# Nanobody mutations at the surface of a TfoX/Sxy family protein

The target was a bacterial TfoX/Sxy family protein: MAYSEELASRIRAALAHREAVTEKRMFGGLTFLVGGRMSCGVLRDDLVLRVSGQDYEEALAHPHARPMDFTGEPMKGFLYIGLEGYQRQEDLQRWLAQALAYVDAAPPKRTSRRPARKSPGGIAPRPT

The starting nanobody, numbered sequentially like the target, was: EVQLVESGGGLVQAGGSLRLSCVASGIKYRIYNAAWYRQPPGNERDWVATIMGNKTDSADSVKGRFTVSRDNAKNTLYLQMNSLEPEDTATYYCWDIQKDIWGQGTLVTVSS

Backbone model:
């Protein structure tokens, strides 16, 4: 398996109170969907998170946080947390709370009225 | 306003093939990292296949039968479905991962 079963078990426990949680294997990792929206996951020993754009820059500044740059450019709102960043249960809980805050927020209103100069990147597995 | 519109669904006999399309509408909007999900009648949405950059992956239940692809020139995501089985009967949705945008769905019914 290309993902930590121990971390997956800890995430399952943390999400036990949530409705509409599903798990899907993708790209050798495990993705947790909450209410049909990608929330968090596991790839090797890394915790994968989706957070709001508002929270992203602060989250990225934390130790052991790294941008998800699967296609060569960071995907805003997506990040990896290395083992040392979630080893403590309270740290894991704080990260998961941010991912849940994303899925609990109203979906952003979409608009394309202004010219966009840059395309976002994709999701990539990262070796660790 | 940006929308994803699926098409290509319909009634097909078991063993048949269908190609689903998902067209992104909206000025300057490009679908790139995307997935197909399906919702069988009376069930939750289930993952089918994902395309991320140039890499693809699919659920074990459809591996070898379904292929996801993207045509950047047409701003279109495809799902080629071969060797269809009655268990593939579902509403199929496309999803833009980064924008967290879902289409309205297209119904596929596979009869024996």
């Amino acid at each position: 398996m290309a993902y930590s079963e121990e971390l997956a078990s800890r995430i399952r426990a943390a999400l036990a109170h949530r409705e509409a949680v599903t798990e899907k294997r993708m790209f050798g990792g495990l993705t947790f969907l909450v209410g049909g929206r990608m929330s968090c996951g596991v790839l090797r020993d890394d915790l994968v998170l989706r957070v709001s754009g508002q929270d992203y820059e602060e989250a990225l500044a934390h130790p052991h946080a790294r941008p998800m740059d699967f296609t060569g450019e960071p995907m805003k709102g997506f990040l990896y947390i290395g083992l040392e960043g979630y080893q403590r249960q309270e740290d894991l809980q704080r990260w998961l709370a941010q991912a849940l805050a994303y899925v609990d927020a109203a979906p952003p209103k979409r608009t394309s009225r202004r010219p966009a100069r840059k395309s976002p990147g994709g999701i990539a597995p990262r070796p660790t | 306003e940006v929308q994803l519109v699926e098409s290509g669904g319909g009634l097909v006999q078991a063993g048949g093939s269908l190609r689903l399309s998902c067209v992104a509408s909206g000025i300057k909007y490009r679908i790139y990292n995307a997935a197909w999900y399906r919702q069988p009648p009376g069930n939750e949405r289930d993952w089918v296949a994902t395309i991320m950059g140039n890499k693809t992956d699919s659920a074990d239940s459809v591996k070898g039968r379904f292929t996801v692809s993207r045509d950047n020139a047409k701003n279109t995501l495809y799902l080629q479905m071969n060797s269809l089985e009655p268990e593939d009967t579902a509403t199929y949705y496309c999803w833009d991962i980064q924008k967290d945008i879902w289409g309205q769905g297209t119904l596929v019914t596979v009869s024996s």

Each mutation's effect was inferred from computed structures, so neither contacts nor outcomes were measured.

## CDR2 and the target's phenylalanines

In round 1, M52A produced far looser predicted binding than the starting sequence. The binder's Met52 had rested against target Phe27 and Phe70, and with alanine the complex could not be modelled reliably. Methionine suits aromatic surfaces, but this result alone did not establish it as essential.

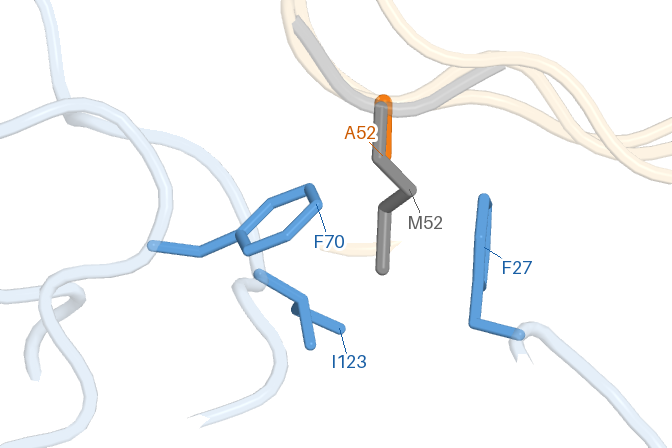
M52A on the earlier pose near target Phe27 and Phe70, with the old side chain gray, the new one orange and target residues blue. Here and below, any dashes link polar atoms that lie close in one sampled model; the text follows the consensus of the predictions, so the two can differ.

The round 2 variant, T56V, was predicted to bind less tightly than the parent sequence, the best design so far. Binder Thr56 had only grazed target Phe27, which did little to explain why swapping a hydroxyl for a methyl left the pose uncertain.

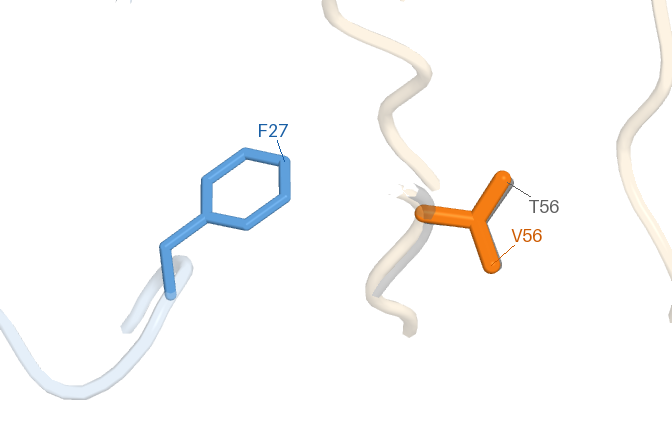
T56V on the earlier pose, beside target Phe27.

## Charged partners of CDR3 and CDR1

When round 3 combined D100W and I101Q, the nanobody was expected to bind far worse. Its Asp100 had formed a salt bridge with target Arg37 and a hydrogen bond with target Tyr102, while its Ile101 brushed target Arg110. No dependable pose emerged, perhaps through loss of the carboxylate, although neither mutation was tested alone.

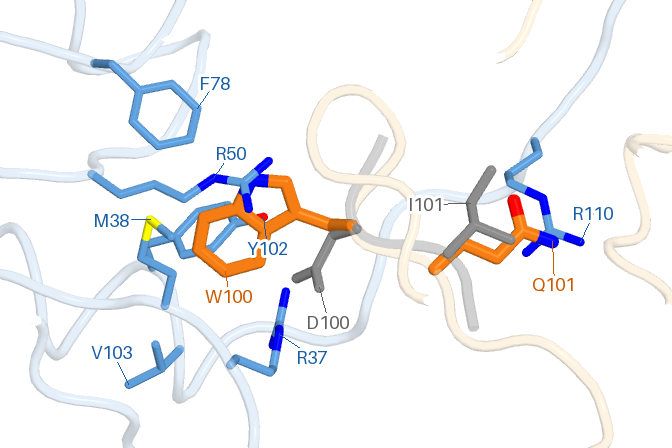
D100W and I101Q on the earlier pose, near target Arg37, Tyr102 and Arg110.

With Y32K in round 4, the modelled association improved. Binder Tyr32 had scarcely reached target Thr71, whereas lysine formed a salt bridge with target Glu73, a plausible source of the gain. The pose also shifted, bringing binder Trp102 against target Lys109. Y32K joined the parent sequence.

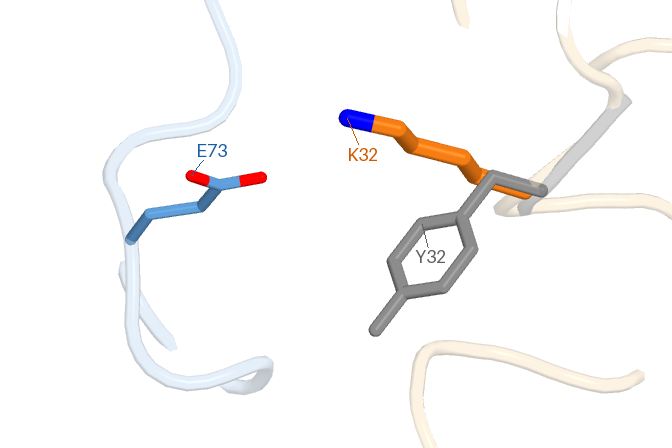
Y32K on the new pose, beside target Glu73.

## Around the target's Phe27 and Phe70 loops

In round 5, I31L with K55I produced looser predicted binding. Binder position 31 made no lasting contact either way. Isoleucine at 55 still lay against target Phe27 and Phe70 but lacked lysine's hydrogen bond to the Phe70 backbone, which may have mattered. The binder also moved, separating its Ile97 from target Met38 and its Trp102 from target Lys109.

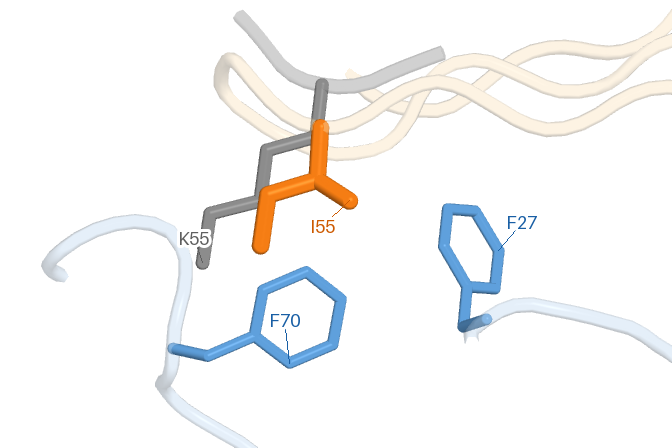
K55I beside target Phe27 and Phe70.

The round 6 variant, D57Y with D100M, was predicted to bind far less tightly. Binder Asp57 had hydrogen-bonded to the backbone of target Phe27, and binder Asp100 had engaged target Arg37 and Tyr102. Both carboxylates disappeared together, so the unresolved pose could not be blamed on either alone.

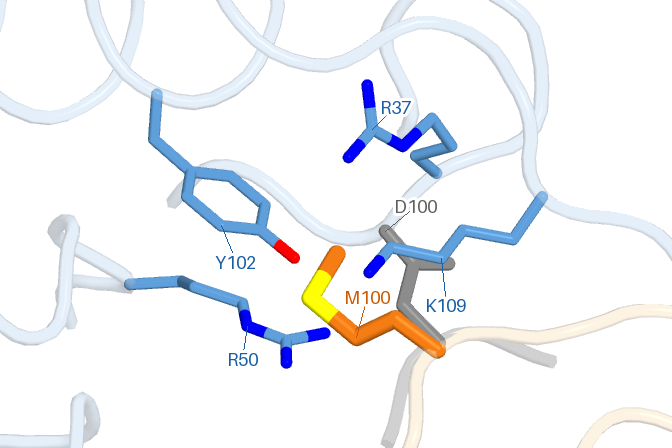
D100M on the earlier pose, near target Arg37 and Tyr102.

When round 7 introduced M52D, the nanobody was expected to bind far worse. Its Met52 now nestled among target Phe27, Phe70, Thr71 and Met75. Aspartate gave no convincing pose, possibly because burying a charge among largely nonpolar groups is costly.

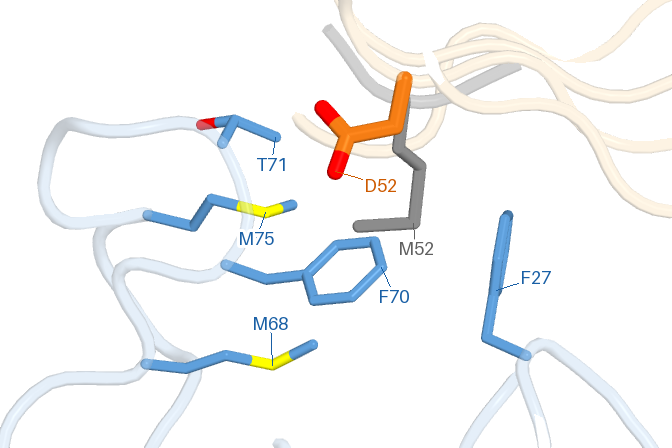
M52D on the earlier pose, among target Phe27, Phe70, Thr71 and Met75.

With D57Y alone in round 8, the modelled association deteriorated sharply. This half of round 6 was thus enough to unsettle the complex. Tyrosine probably could not reproduce aspartate's compact fit and hydrogen bond at target Phe27.

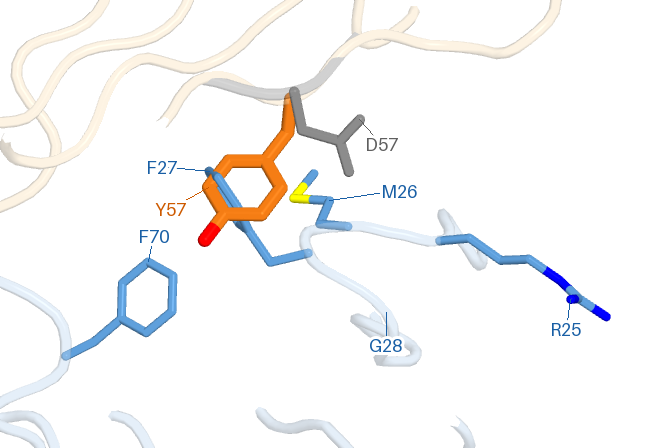
D57Y on the earlier pose, near target Met26, Phe27 and Gly28.

In round 9, G53L produced far looser predicted binding. Binder Gly53 had only skimmed target Thr71, yet the leucine variant could not be placed reliably. The loop may have needed glycine's small size or backbone freedom.

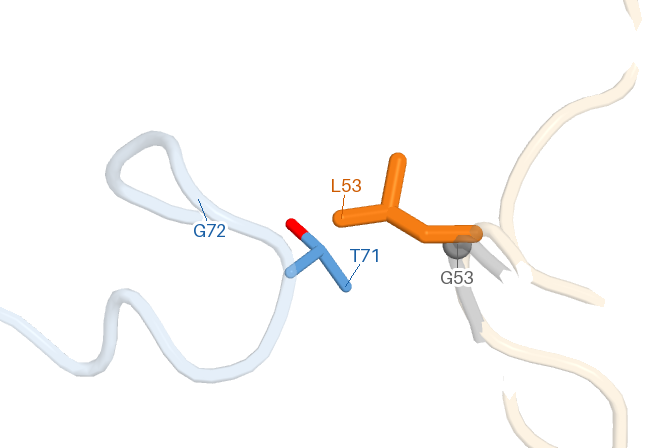
G53L on the earlier pose, near target Thr71 and Gly72.

## The CDR loops around target Phe70 and Met75

The round 10 variant, M52A with Q98E, was predicted to bind more tightly and became the parent sequence. Binder Glu98 kept glutamine's backbone hydrogen bond to target Arg50 and its packing against target Met75, and added a hydrogen bond to the backbone of target Lys76. Binder Ala52 retained only target Phe70 as a partner, and the shifted pose gave up packing against target Met38 and Lys109.

M52A had been very damaging in round 1, so its effect evidently depended on context. The binder's Glu98, its Lys32 or both may have made alanine acceptable.

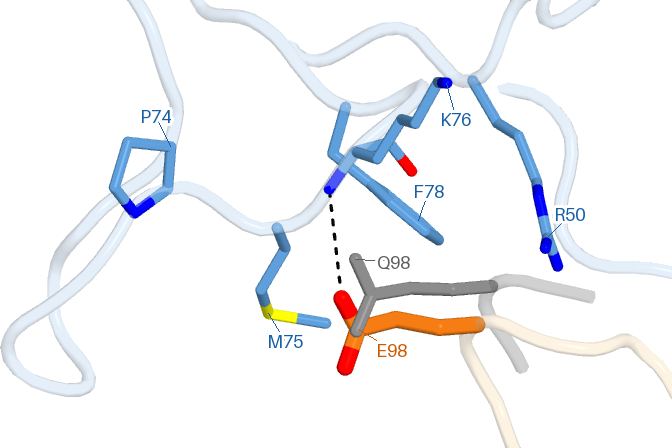
Q98E near target Arg50, Met75 and Lys76.

When round 11 paired K28G with N54S, the nanobody was expected to bind about equally well. Neither position touched the target consistently before or after, and the mutations were not kept.

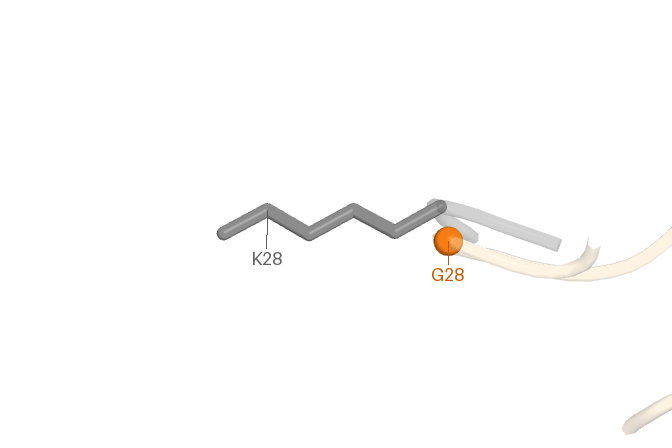
K28G on the new pose, with no target residue close enough to draw.

With T56V and I97D in round 12, the modelled association deteriorated greatly. Binder Ile97 had leaned on target Phe78 while its backbone hydrogen-bonded to target Arg50, and the variant had no settled pose. Aspartate was probably a poor neighbor for that ring, but T56V, near target Phe27, had already been harmful alone.

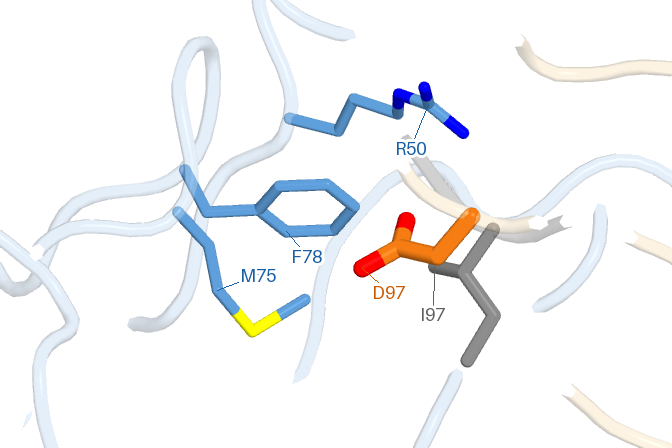
I97D on the earlier pose, near target Arg50, Met75 and Phe78.

In round 13, G53D produced far looser predicted binding. As with leucine, replacing the binder's glycine beside target Thr71 left the pose undetermined. Similar results from nonpolar and charged residues suggested a constraint on space or loop shape.

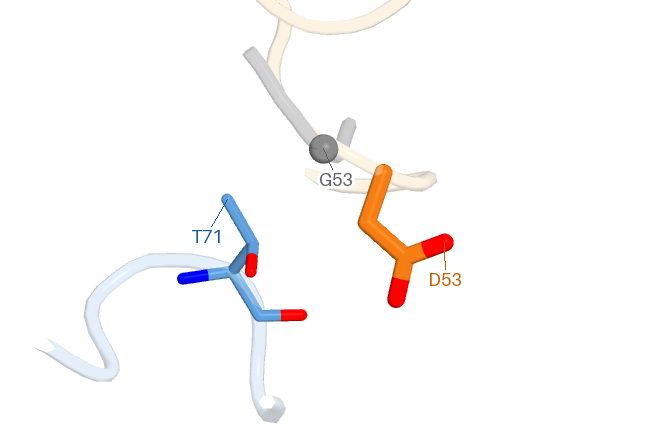
G53D beside target Thr71.

The round 14 variant, N33I with D57F, was predicted to bind less tightly. Binder position 33 kept its contact with target Met75 and added Phe27. Binder Phe57 spread across target Met26, Phe27 and Gly28 but lacked aspartate's hydrogen bond.

As the pose moved, binder Lys32 and Trp47 gained packing, binder Lys55 and Trp95 lost theirs on target Phe70 and Met38, and the bond to target Lys76 disappeared. The added nonpolar contact apparently did not repay these losses.

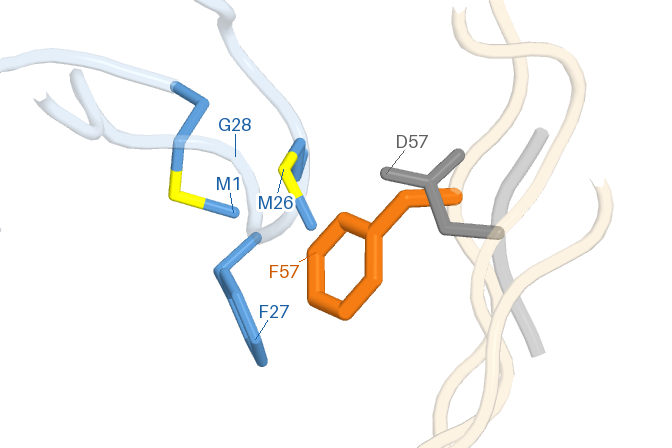
D57F near target Met26, Phe27 and Gly28.

## CDR3 and CDR2 across the binding face

When round 15 combined N54S and W95L, the nanobody was expected to bind far better, and both mutations were carried forward. Binder position 54 still had no steady partner, and neither did Leu95, although tryptophan had rested on target Met38. The pose shifted, but the contacts did not explain the gain. The neutral result with N54S in round 11 hinted at W95L, which was never tested alone.

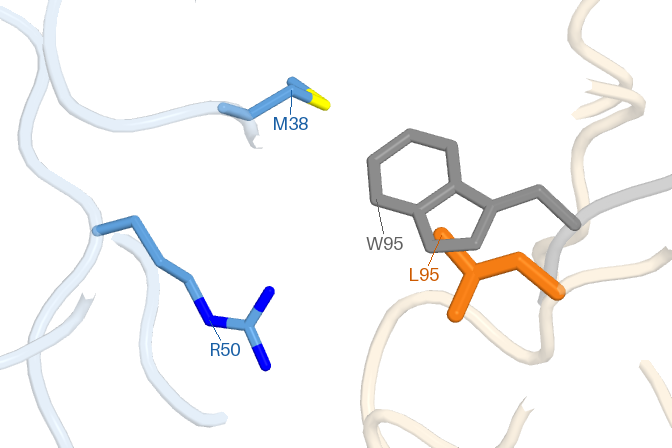
W95L near target Met38 and Arg50.

With A52K and D57M in round 16, the modelled association deteriorated severely. A long, charged side chain replaced the alanine touching target Phe70, and methionine replaced the aspartate bonded to target Phe27. Either could have accounted for the lack of a reliable pose.

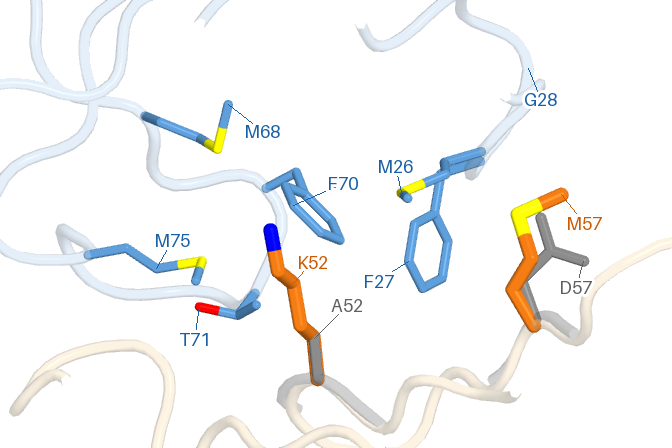
A52K and D57M on the earlier pose, near target Phe27 and Phe70.

In round 17, K99N produced tighter predicted binding and entered the parent sequence. Binder Lys99 had lacked a steady partner, while asparagine just reached target Pro108, and a shift in pose brought binder Asp100 against that proline too. Removing a positive charge near target Arg110 may also have helped.

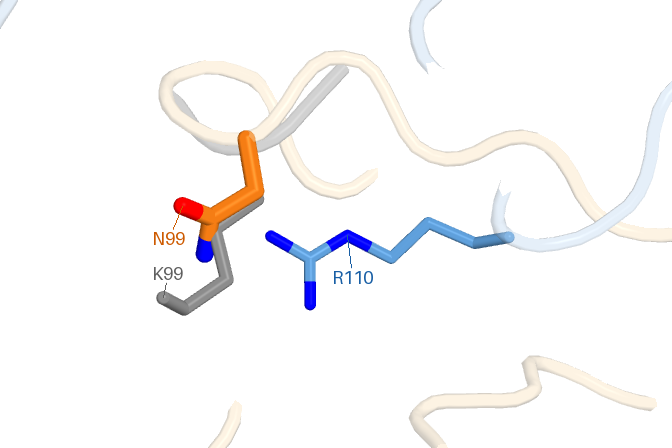
K99N near target Arg110.

Taken alone, I97Y in round 18 was predicted to bind less tightly than the parent sequence. Tyrosine preserved the backbone bond to target Arg50 and the contact with target Phe78, and also reached target Met75. However, the pose moved and binder Glu44 left target Ala20, suggesting that the larger ring disturbed the overall fit.

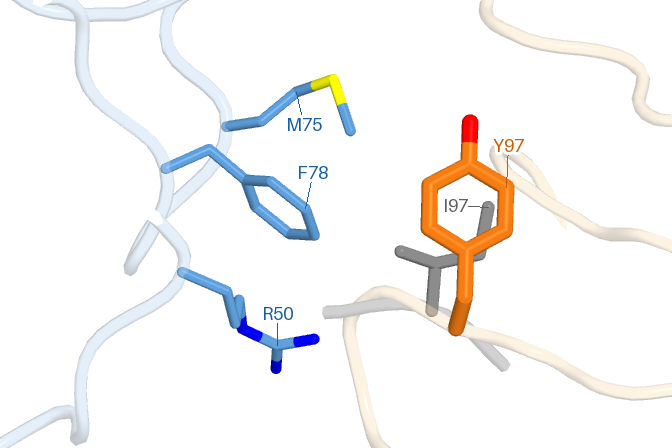
I97Y among target Arg50, Met75 and Phe78.

## The interface as a whole

The best design came from round 17. It carried Y32K, M52A, N54S, W95L, Q98E and K99N, and its predicted binding was far better than that of the starting nanobody.

Its sequence was: EVQLVESGGGLVQAGGSLRLSCVASGIKYRIKNAAWYRQPPGNERDWVATIAGSKTDSADSVKGRFTVSRDNAKNTLYLQMNSLEPEDTATYYCLDIENDIWGQGTLVTVSS

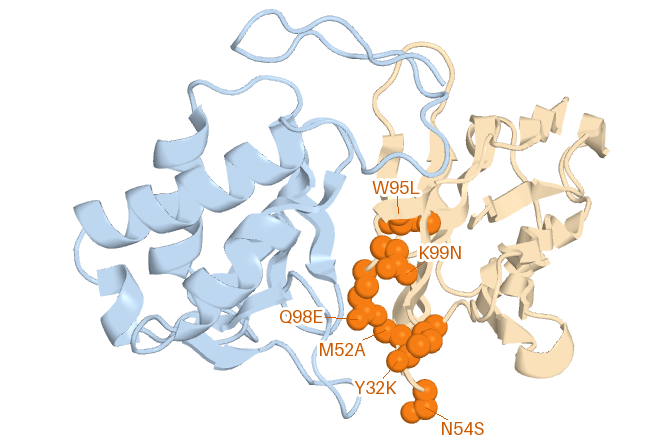
The final complex, with the target pale blue, the binder pale orange and mutated side chains as orange spheres.

The predictions favored complementary charges, with binder Lys32, Asp46 and Asp100 facing target Glu73, Lys24 and Arg37, respectively. They also favored polar side chains able to bond to the target's backbone, as binder Lys55, Asp57 and Glu98 did at Phe70, Phe27 and Lys76. Against target Phe78, a medium-sized nonpolar residue, binder Ile97, fared better than tyrosine. Binder Trp47 and Thr50 covered target Met26 and Phe27, although they, like Asp46, were never varied.

Neutral asparagine was preferred to lysine at binder position 99, while the smaller Leu95 and Ala52 were favored only in combinations. The predictions argued against replacing the binder's Gly53 or Asp57 and against putting a charge at 52. Paired mutations also cautioned against losing its Asp100 or trading hydrogen bonds for extra hydrophobic bulk.